Designing a minibinder against a VOC family protein

The target is a VOC family protein from Actinomycetes, or possibly one domain of it: MRPYQVAEIPSLLEEDRGLDSESQDRVNAAPSVTAFDHIRLDVADIDVAERFYADALGLSSVVRYDLADRVILQMAPDGRPAGVELWQERDLVPDPHPTHHVAFRVADVPALVEHIRALGYRIVTEPHRIAQETVAFVADPDHHTIELNDFLGRPTAGAPA

The starting minibinder is: GEFEDLSEEELKKLKYSELIDRSSEELDLLPGEVSDAAYESLQELKAAGKSKITKSEIAARVAEKLQEQKRAAQ

Predicted starting complex, target first:
Amino acid sequence: MRPYQVAEIPSLLEEDRGLDSESQDRVNAAPSVTAFDHIRLDVADIDVAERFYADALGLSSVVRYDLADRVILQMAPDGRPAGVELWQERDLVPDPHPTHHVAFRVADVPALVEHIRALGYRIVTEPHRIAQETVAFVADPDHHTIELNDFLGRPTAGAPA
Amino acid sequence: GEFEDLSEEELKKLKYSELIDRSSEELDLLPGEVSDAAYESLQELKAAGKSKITKSEIAARVAEKLQEQKRAAQ
């Protein structure tokens, strides 16, 4: 019996009022970023880098683009939308930044550090306490600095005792 | 067939990933050991004043380092 989509409700539909309301809501609310997506890391060889991020850090490959003059691979922890974008250009060898780093949350920092060490990768800073978290730093194959921490939320103010 | 049998020209033709795979298998080295040697080779070439460094140059230098490490470990 009822046919329409429309009708009963009316063309009033015209009242796509929703439109008016939605337009006004958009005017009254400033646009904003909705999520962190990735950080780009230049790598000498995408397969070498992928091996590190998968085998040493446990990330999964999300999407790969093989372009004429570059290869781009996005990787992230399973079930997470954000991670790293690995970027290989032709023969250019990357020069990692001396002070910038990427950080990943880790449940057991000392255990992951020993896993990374067992693969022969460089440990930059051994696990240690900062405030109420354990932190370590490792280097990926291109020596981008990677922070590993078990931070569970907002840092505790005033923390060291 | 091992790295110590390659000429300088053959080393210049190695791809970076081939260097890692061959070194891990043929020299019984961990992947991080080889990639760390590659990074050190890059830093040495930069310190020597090279402003443009190719992956083949790095591969050749890494092969030399790993051959030296293998000899020293015996």

All structures and outcomes here are computed rather than measured, so real binding may differ.

Round 1 makes the replacements Y16F+L30T+D36E+L42S. Binder Tyr16 rests on target Ala44, Asp45 and Val48, Leu30 on target Leu119 and Gly120, and Leu42 on target Val93, while Asp36 pairs with target Arg122 and hydrogen-bonds to His143. The variant scores below the start, which remains the working design. No reliable pose emerges. Shrinking the leucines may cost hydrophobic contact, but the four effects cannot be separated.

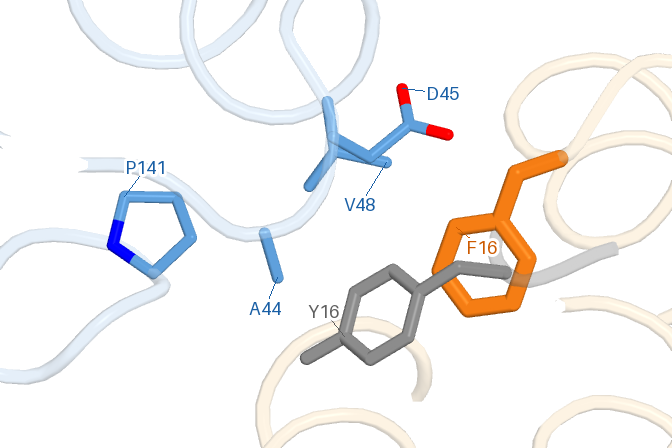
Y16F is shown with the old side chain in gray, the new one in orange, and target Ala44, Asp45, Val48 and Pro141 in blue. Throughout, dashed lines are the polar contacts of just the one model drawn; the discussion ignores those that don't recur across predictions.

Round 2 tries G32A+Y39F in the binder's third helix. Gly32 shares a backbone hydrogen bond with target Leu119, and Tyr39 lies against target His143. The pair is predicted to be harmful. Adding a methyl group and removing a hydroxyl are small changes, and with the binder's placement uncertain, the contacts offer no explanation.

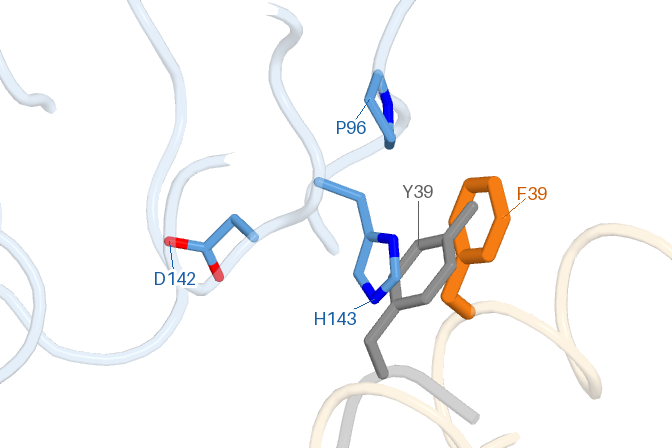
Y39F is shown with target Pro96, Asp142 and His143.

Round 3 tests S35Y+Y39F, a helical turn apart, where binder Ser35 meets target Pro141 and Tyr39 meets target His143. This is computed to be strongly unfavorable. The pose is unreliable, though one plausible reason is that a tyrosine ring cannot fit where a small serine sits against the target.

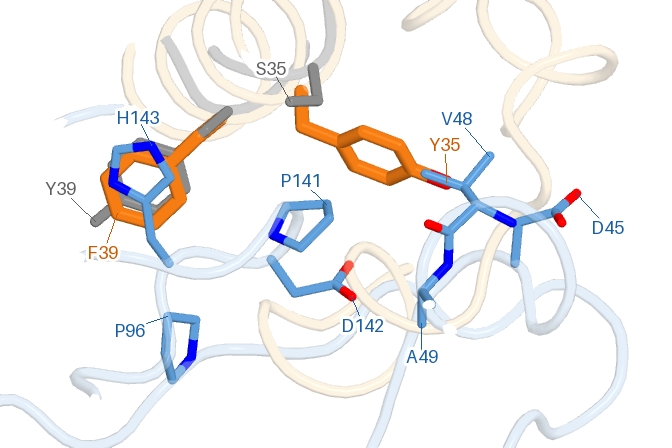
S35Y+Y39F is laid onto the earlier pose, with target residues including Pro96, Pro141 and His143.

Round 4 brings G32M+I58V. Binder Gly32 bonds to the backbone of target Leu119, while Ile58, in the fourth helix, only grazes target Val93. The replacements are predicted to destabilize the complex. No dependable arrangement is found, but a long methionine might crowd a spot where the two backbones approach closely.

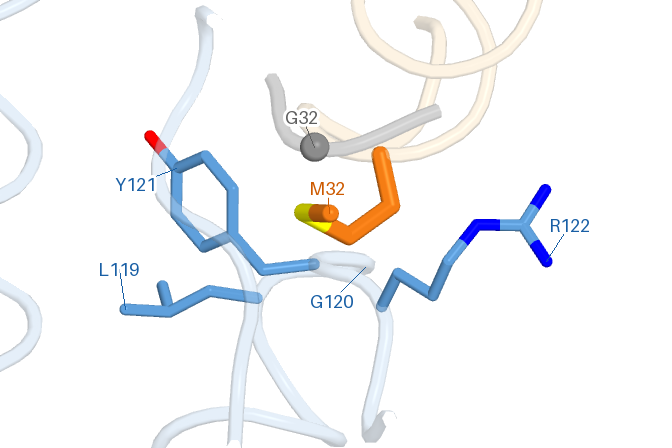
G32M is laid onto the earlier pose beside target Leu119, Gly120, Tyr121 and Arg122.

Round 5 makes E33R+L42Q in the third helix. Binder Glu33 has only marginal contact with target Gly120, and Leu42 leans on target Val93. The result scores below the working design, and its pose is uncertain. A polar glutamine may suit the valine poorly, or the charge reversal may be unwelcome near target Arg122.

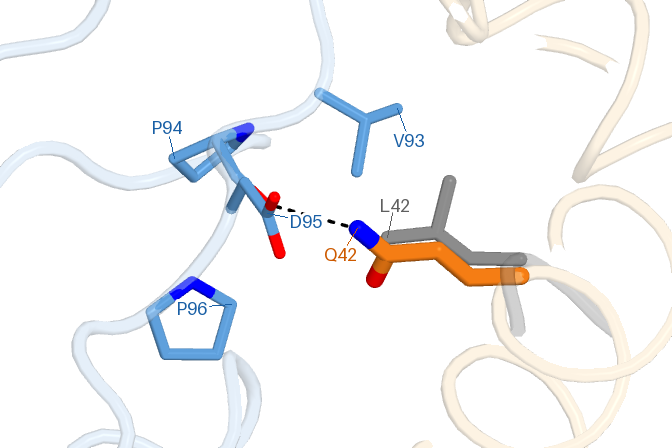
L42Q is shown with target Val93, Pro94, Asp95 and Pro96.

Round 6 combines Y16H+P31F. Binder Tyr16 covers target Ala44, Asp45 and Val48, and Pro31, at the start of the third helix, brushes target Leu119 and Tyr121. The combination is predicted to be very harmful, and the binder cannot be placed with confidence. Proline often suits the first turn of a helix, so its loss may matter, as may the smaller ring at position 16.

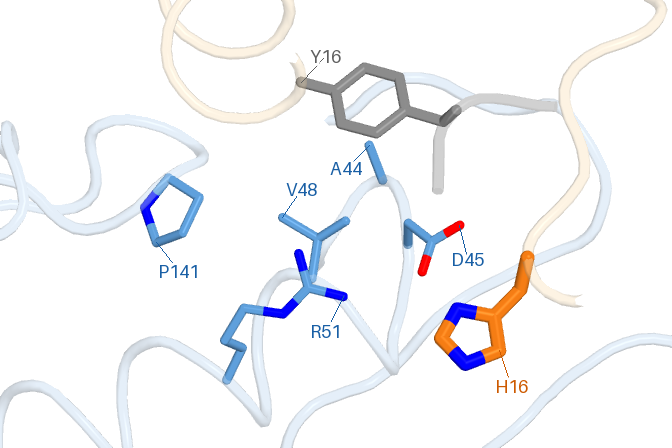
Y16H is laid onto the earlier pose near target Ala44, Asp45, Val48, Arg51 and Pro141.

Round 7 introduces I20Q+A59I. Binder Ile20, in the second helix, sits against target Val48, while Ala59 has no lasting contact with the target. This variant scores far above the start and becomes the working design.

The new Gln20 hydrogen-bonds to target Arg51, which suits an amide able to accept a bond from arginine. Elsewhere, binder Tyr16 gains packing and a hydrogen bond to the backbone at target Pro141, and Pro31 settles on target Gly120. Binder Leu30 and Gly32 lose their contacts with target Leu119, and Leu42 leaves target Val93. The binder seems to have shifted its seating. Ile59 still makes no steady target contact but could influence the binder's own packing, so neither replacement can take sole credit.

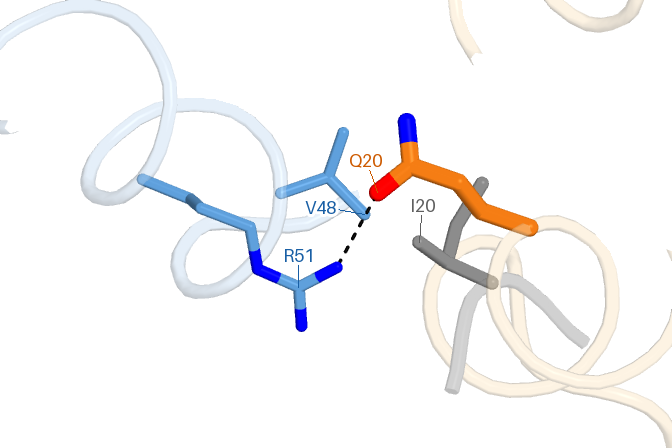
I20Q is shown with target Val48 and Arg51.

Round 8 applies L30R+K46R to this new working design. Binder Leu30, in a loop, touches target Gly120, and Lys46 forms a salt bridge with target Asp95. The pair is predicted to destabilize the complex greatly, leaving no trustworthy pose. Position 46 keeps its charge, so any cost there would presumably come from arginine's different reach and shape.

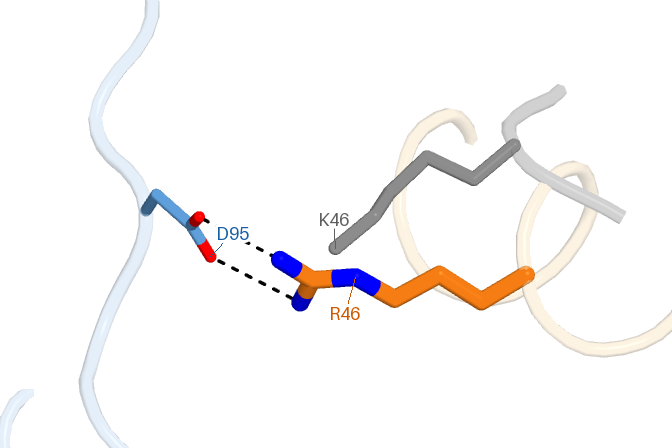
K46R is shown with target Asp95.

Round 9 tries K15F+Y39R. Binder Lys15 just reaches target Asp45, and Tyr39 now lies against both target Pro96 and His143. The variant scores far below the working design. Its placement is unresolved, but a flexible, charged arginine is probably a poor substitute for a ring against these cyclic side chains, especially near target Arg122.

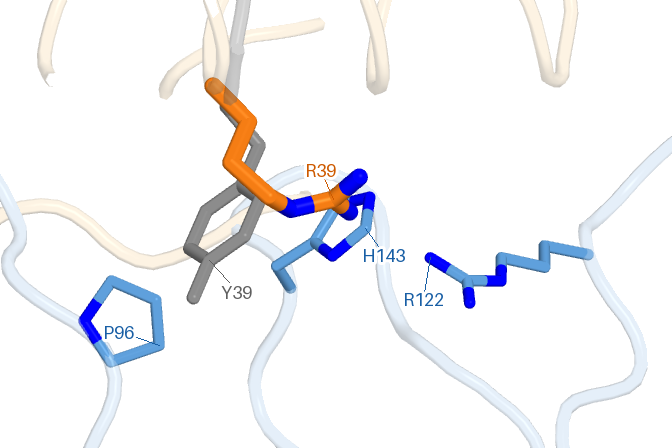
Y39R is laid onto the earlier pose with target Pro96, Arg122 and His143.

Round 10 makes L30R+G32A+Y39F+V62A. Binder Leu30 touches target Gly120, which is now also the backbone partner of binder Gly32. Tyr39 rests on target Pro96 and His143, and Val62 makes no consistent target contact. The set is computed to be favorable, and all four replacements enter the working design.

Arg30 keeps the Gly120 contact and donates hydrogen bonds to the backbone of target Arg117 and Ala118. Ala32 retains the backbone bond and adds packing against target Tyr121 and Arg122. Phe39 preserves the ring's contacts, and Ala62 stays off the interface. The additions at positions 30 and 32 are the likely benefit. Three of these replacements appeared in rejected variants, so a group's outcome does not settle the value of each member.

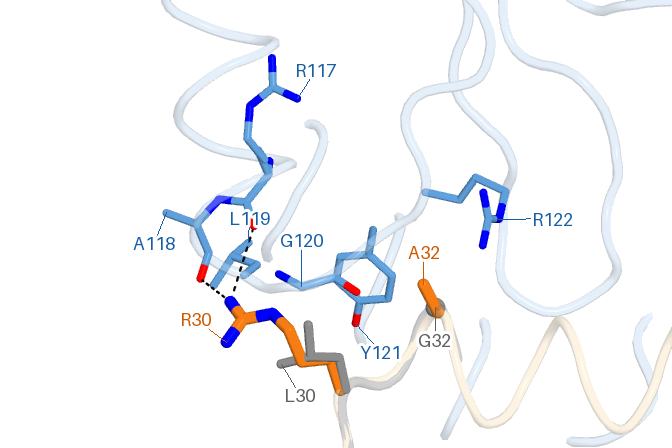
G32A+L30R is shown with the target stretch from Arg117 to Arg122.

Round 11 tests D21Q+R30E+A32S+K55M. Binder Asp21 pairs with target Arg51, while Arg30 and Ala32 hold the target stretch from Arg117 to Arg122. Binder Lys55 lies along target Ala44, Leu92 and Val93 and bonds to the backbone of Glu89. Together the replacements are predicted to be harmful.

Gln21 loses the salt bridge, Glu30 and Met55 lose their hydrogen bonds to the target backbone, and binder Tyr16 no longer packs against target Pro141. Ser32 adds a hydrogen bond to target Gly120, apparently too little to compensate. The chemistry fits, since neither glutamate nor methionine has a side chain that can donate to a backbone carbonyl.

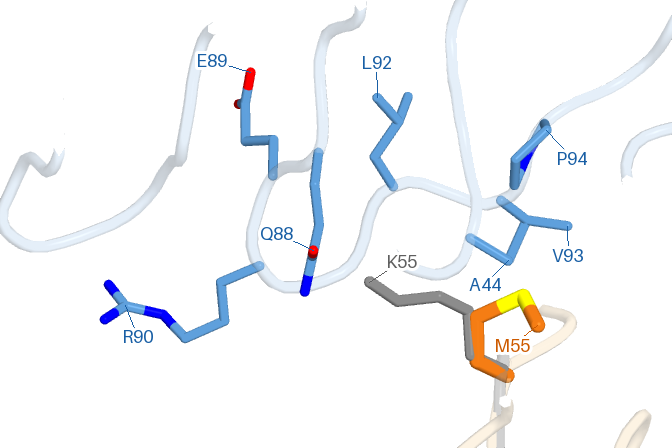
K55M is shown with target residues including Ala44, Glu89, Leu92 and Val93.

Round 12 brings D36P+I58A. Binder Asp36 engages target Arg122 and His143, and Ile58 now rests on target Val93. The outcome is computed to be highly unfavorable, with no credible pose. Proline cannot form the salt bridge and probably distorts the third helix, while alanine offers the valine less surface.

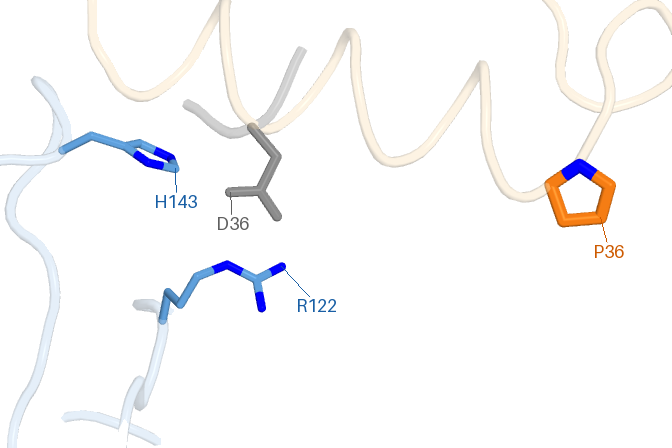
D36P is laid onto the earlier pose with target Arg122 and His143.

Round 13 makes P31L+F39Q. Binder Pro31 sits on target Gly120 and Tyr121, and Phe39 on target Pro96 and His143. This pair scores far below the working design, and the new contacts cannot be trusted. As in round 9, losing the aromatic ring at position 39 is a reasonable suspect, although losing the proline may also contribute.

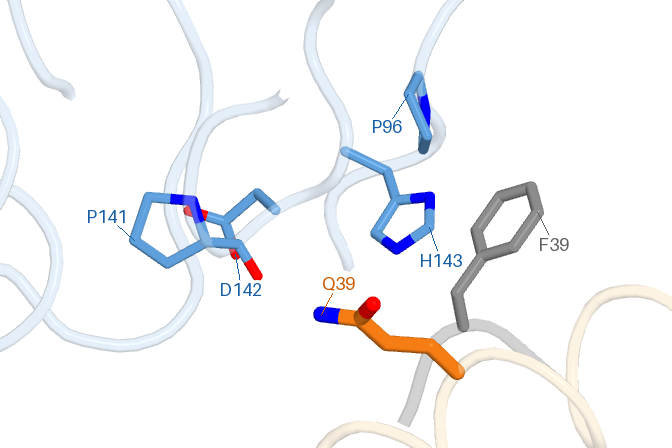
F39Q is laid onto the earlier pose with target Pro96, Pro141, Asp142 and His143.

Round 14 tries K46L+I58L, where binder Lys46 pairs with target Asp95 and Ile58 contacts target Val93. The replacements are predicted to destabilize the complex severely. No firm pose results, but leucine cannot pair with an aspartate, making the lost charge a likely cause. The altered branching at position 58 may add to it.

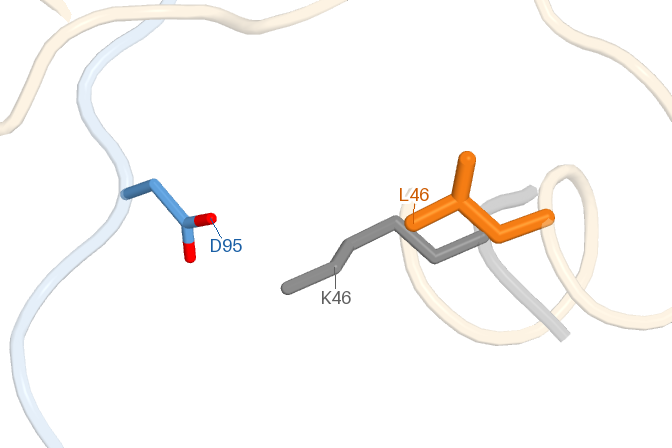
K46L is laid onto the earlier pose with target Asp95.

Round 15 combines Y16K+Q20F+D36H+I53L. Binder Tyr16 contacts target Asp45, Val48 and Pro141, and Asp36 holds target Arg122 and His143. Gln20 by now only skims target Val48 and Arg51, as Ile53 does target Val93. The set is predicted to be very harmful. With the pose in doubt, blame is hard to assign, though removing Asp36 again sacrifices a salt bridge.

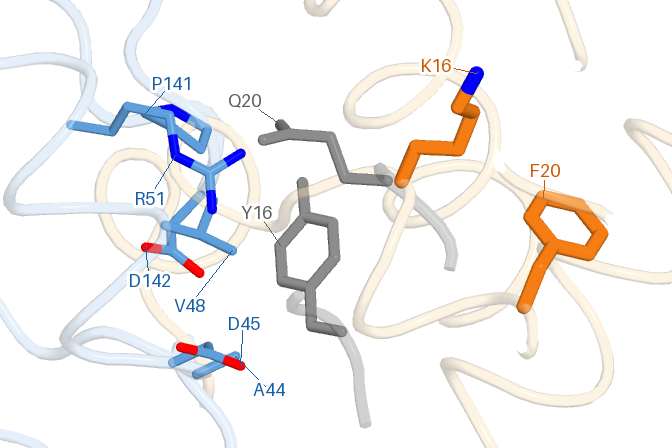
Y16K+Q20F is laid onto the earlier pose, with target residues including Asp45, Val48, Arg51 and Pro141.

Round 16 makes Y16R+S23A in the second helix. Binder Tyr16 lies on target Asp45, Val48 and Pro141 and hydrogen-bonds to the Pro141 backbone, while Ser23 has no stable target contact. The pair is predicted to be helpful and joins the working design.

Arg16 keeps the packing against Asp45 and Val48 and the bond to Pro141. Binder Gln20 now rests on target Val48, while Lys55 loses its packing against target Ala44 and Val93. Arginine may serve here because it offers reach, hydrogen-bond donors and a positive charge near Asp45, though no salt bridge is seen. Ala23 remains off the interface but could help by favoring the helix.

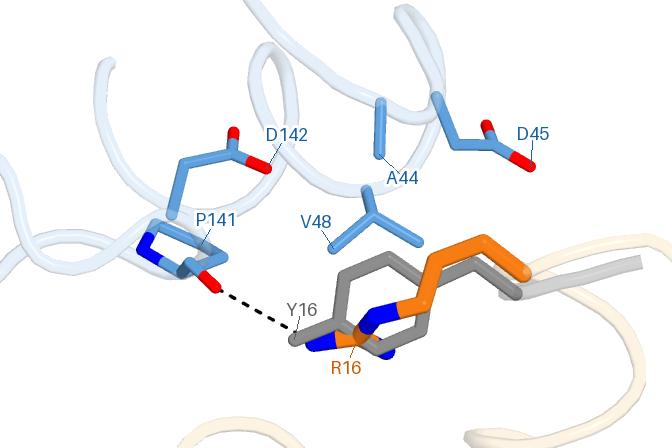
Y16R is shown with target Ala44, Asp45, Val48, Pro141 and Asp142.

The best design overall comes from round 16 and carries Y16R+I20Q+S23A+L30R+G32A+Y39F+A59I+V62A. It scores far above the start, and its interface is predicted with confidence.

Its sequence is: GEFEDLSEEELKKLKRSELQDRASEELDLRPAEVSDAAFESLQELKAAGKSKITKSEIIARAAEKLQEQKRAAQ

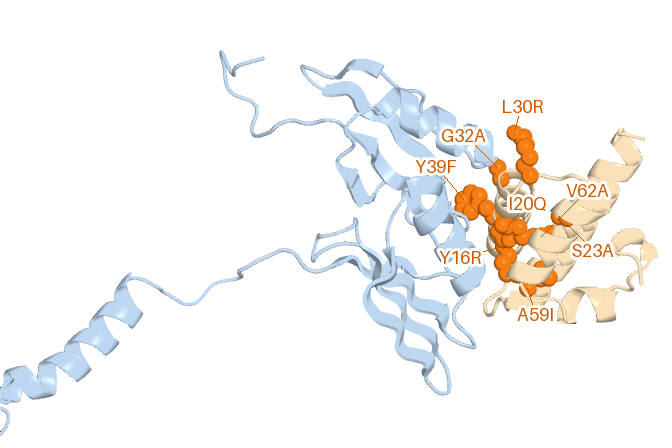
The whole final complex is shown with the target in pale blue, the binder in pale orange, and side chains that differ from the start as orange spheres.

For this target, the predictions favor a binder that meets exposed charges with opposite ones: Asp21 for target Arg51, Asp36 for target Arg122, and Lys46 for target Asp95. In the binder's second helix, they favor a long hydrogen-bond donor at position 16, arginine or tyrosine, that reaches the backbone of target Pro141. Beside it, Ser17 bonds to target Asp45 and Gln20 lies against target Val48.

Around target Gly120, the favored binder residues are Arg30, Pro31 and a small Ala32 that lets the backbones bond. A small Ser35 fits against target Pro141, and an aromatic ring at position 39 covers target Pro96 and His143. The nonpolar Leu42 and Ile58 meet target Val93, while Lys55 donates hydrogen bonds to the target backbone.

The predictions disfavor variants that disturb the salt bridges, put bulk at binder positions 31, 32 or 35, make position 42 polar, or remove the ring at 39. Every replacement was tested alongside others, so each of these preferences remains an inference.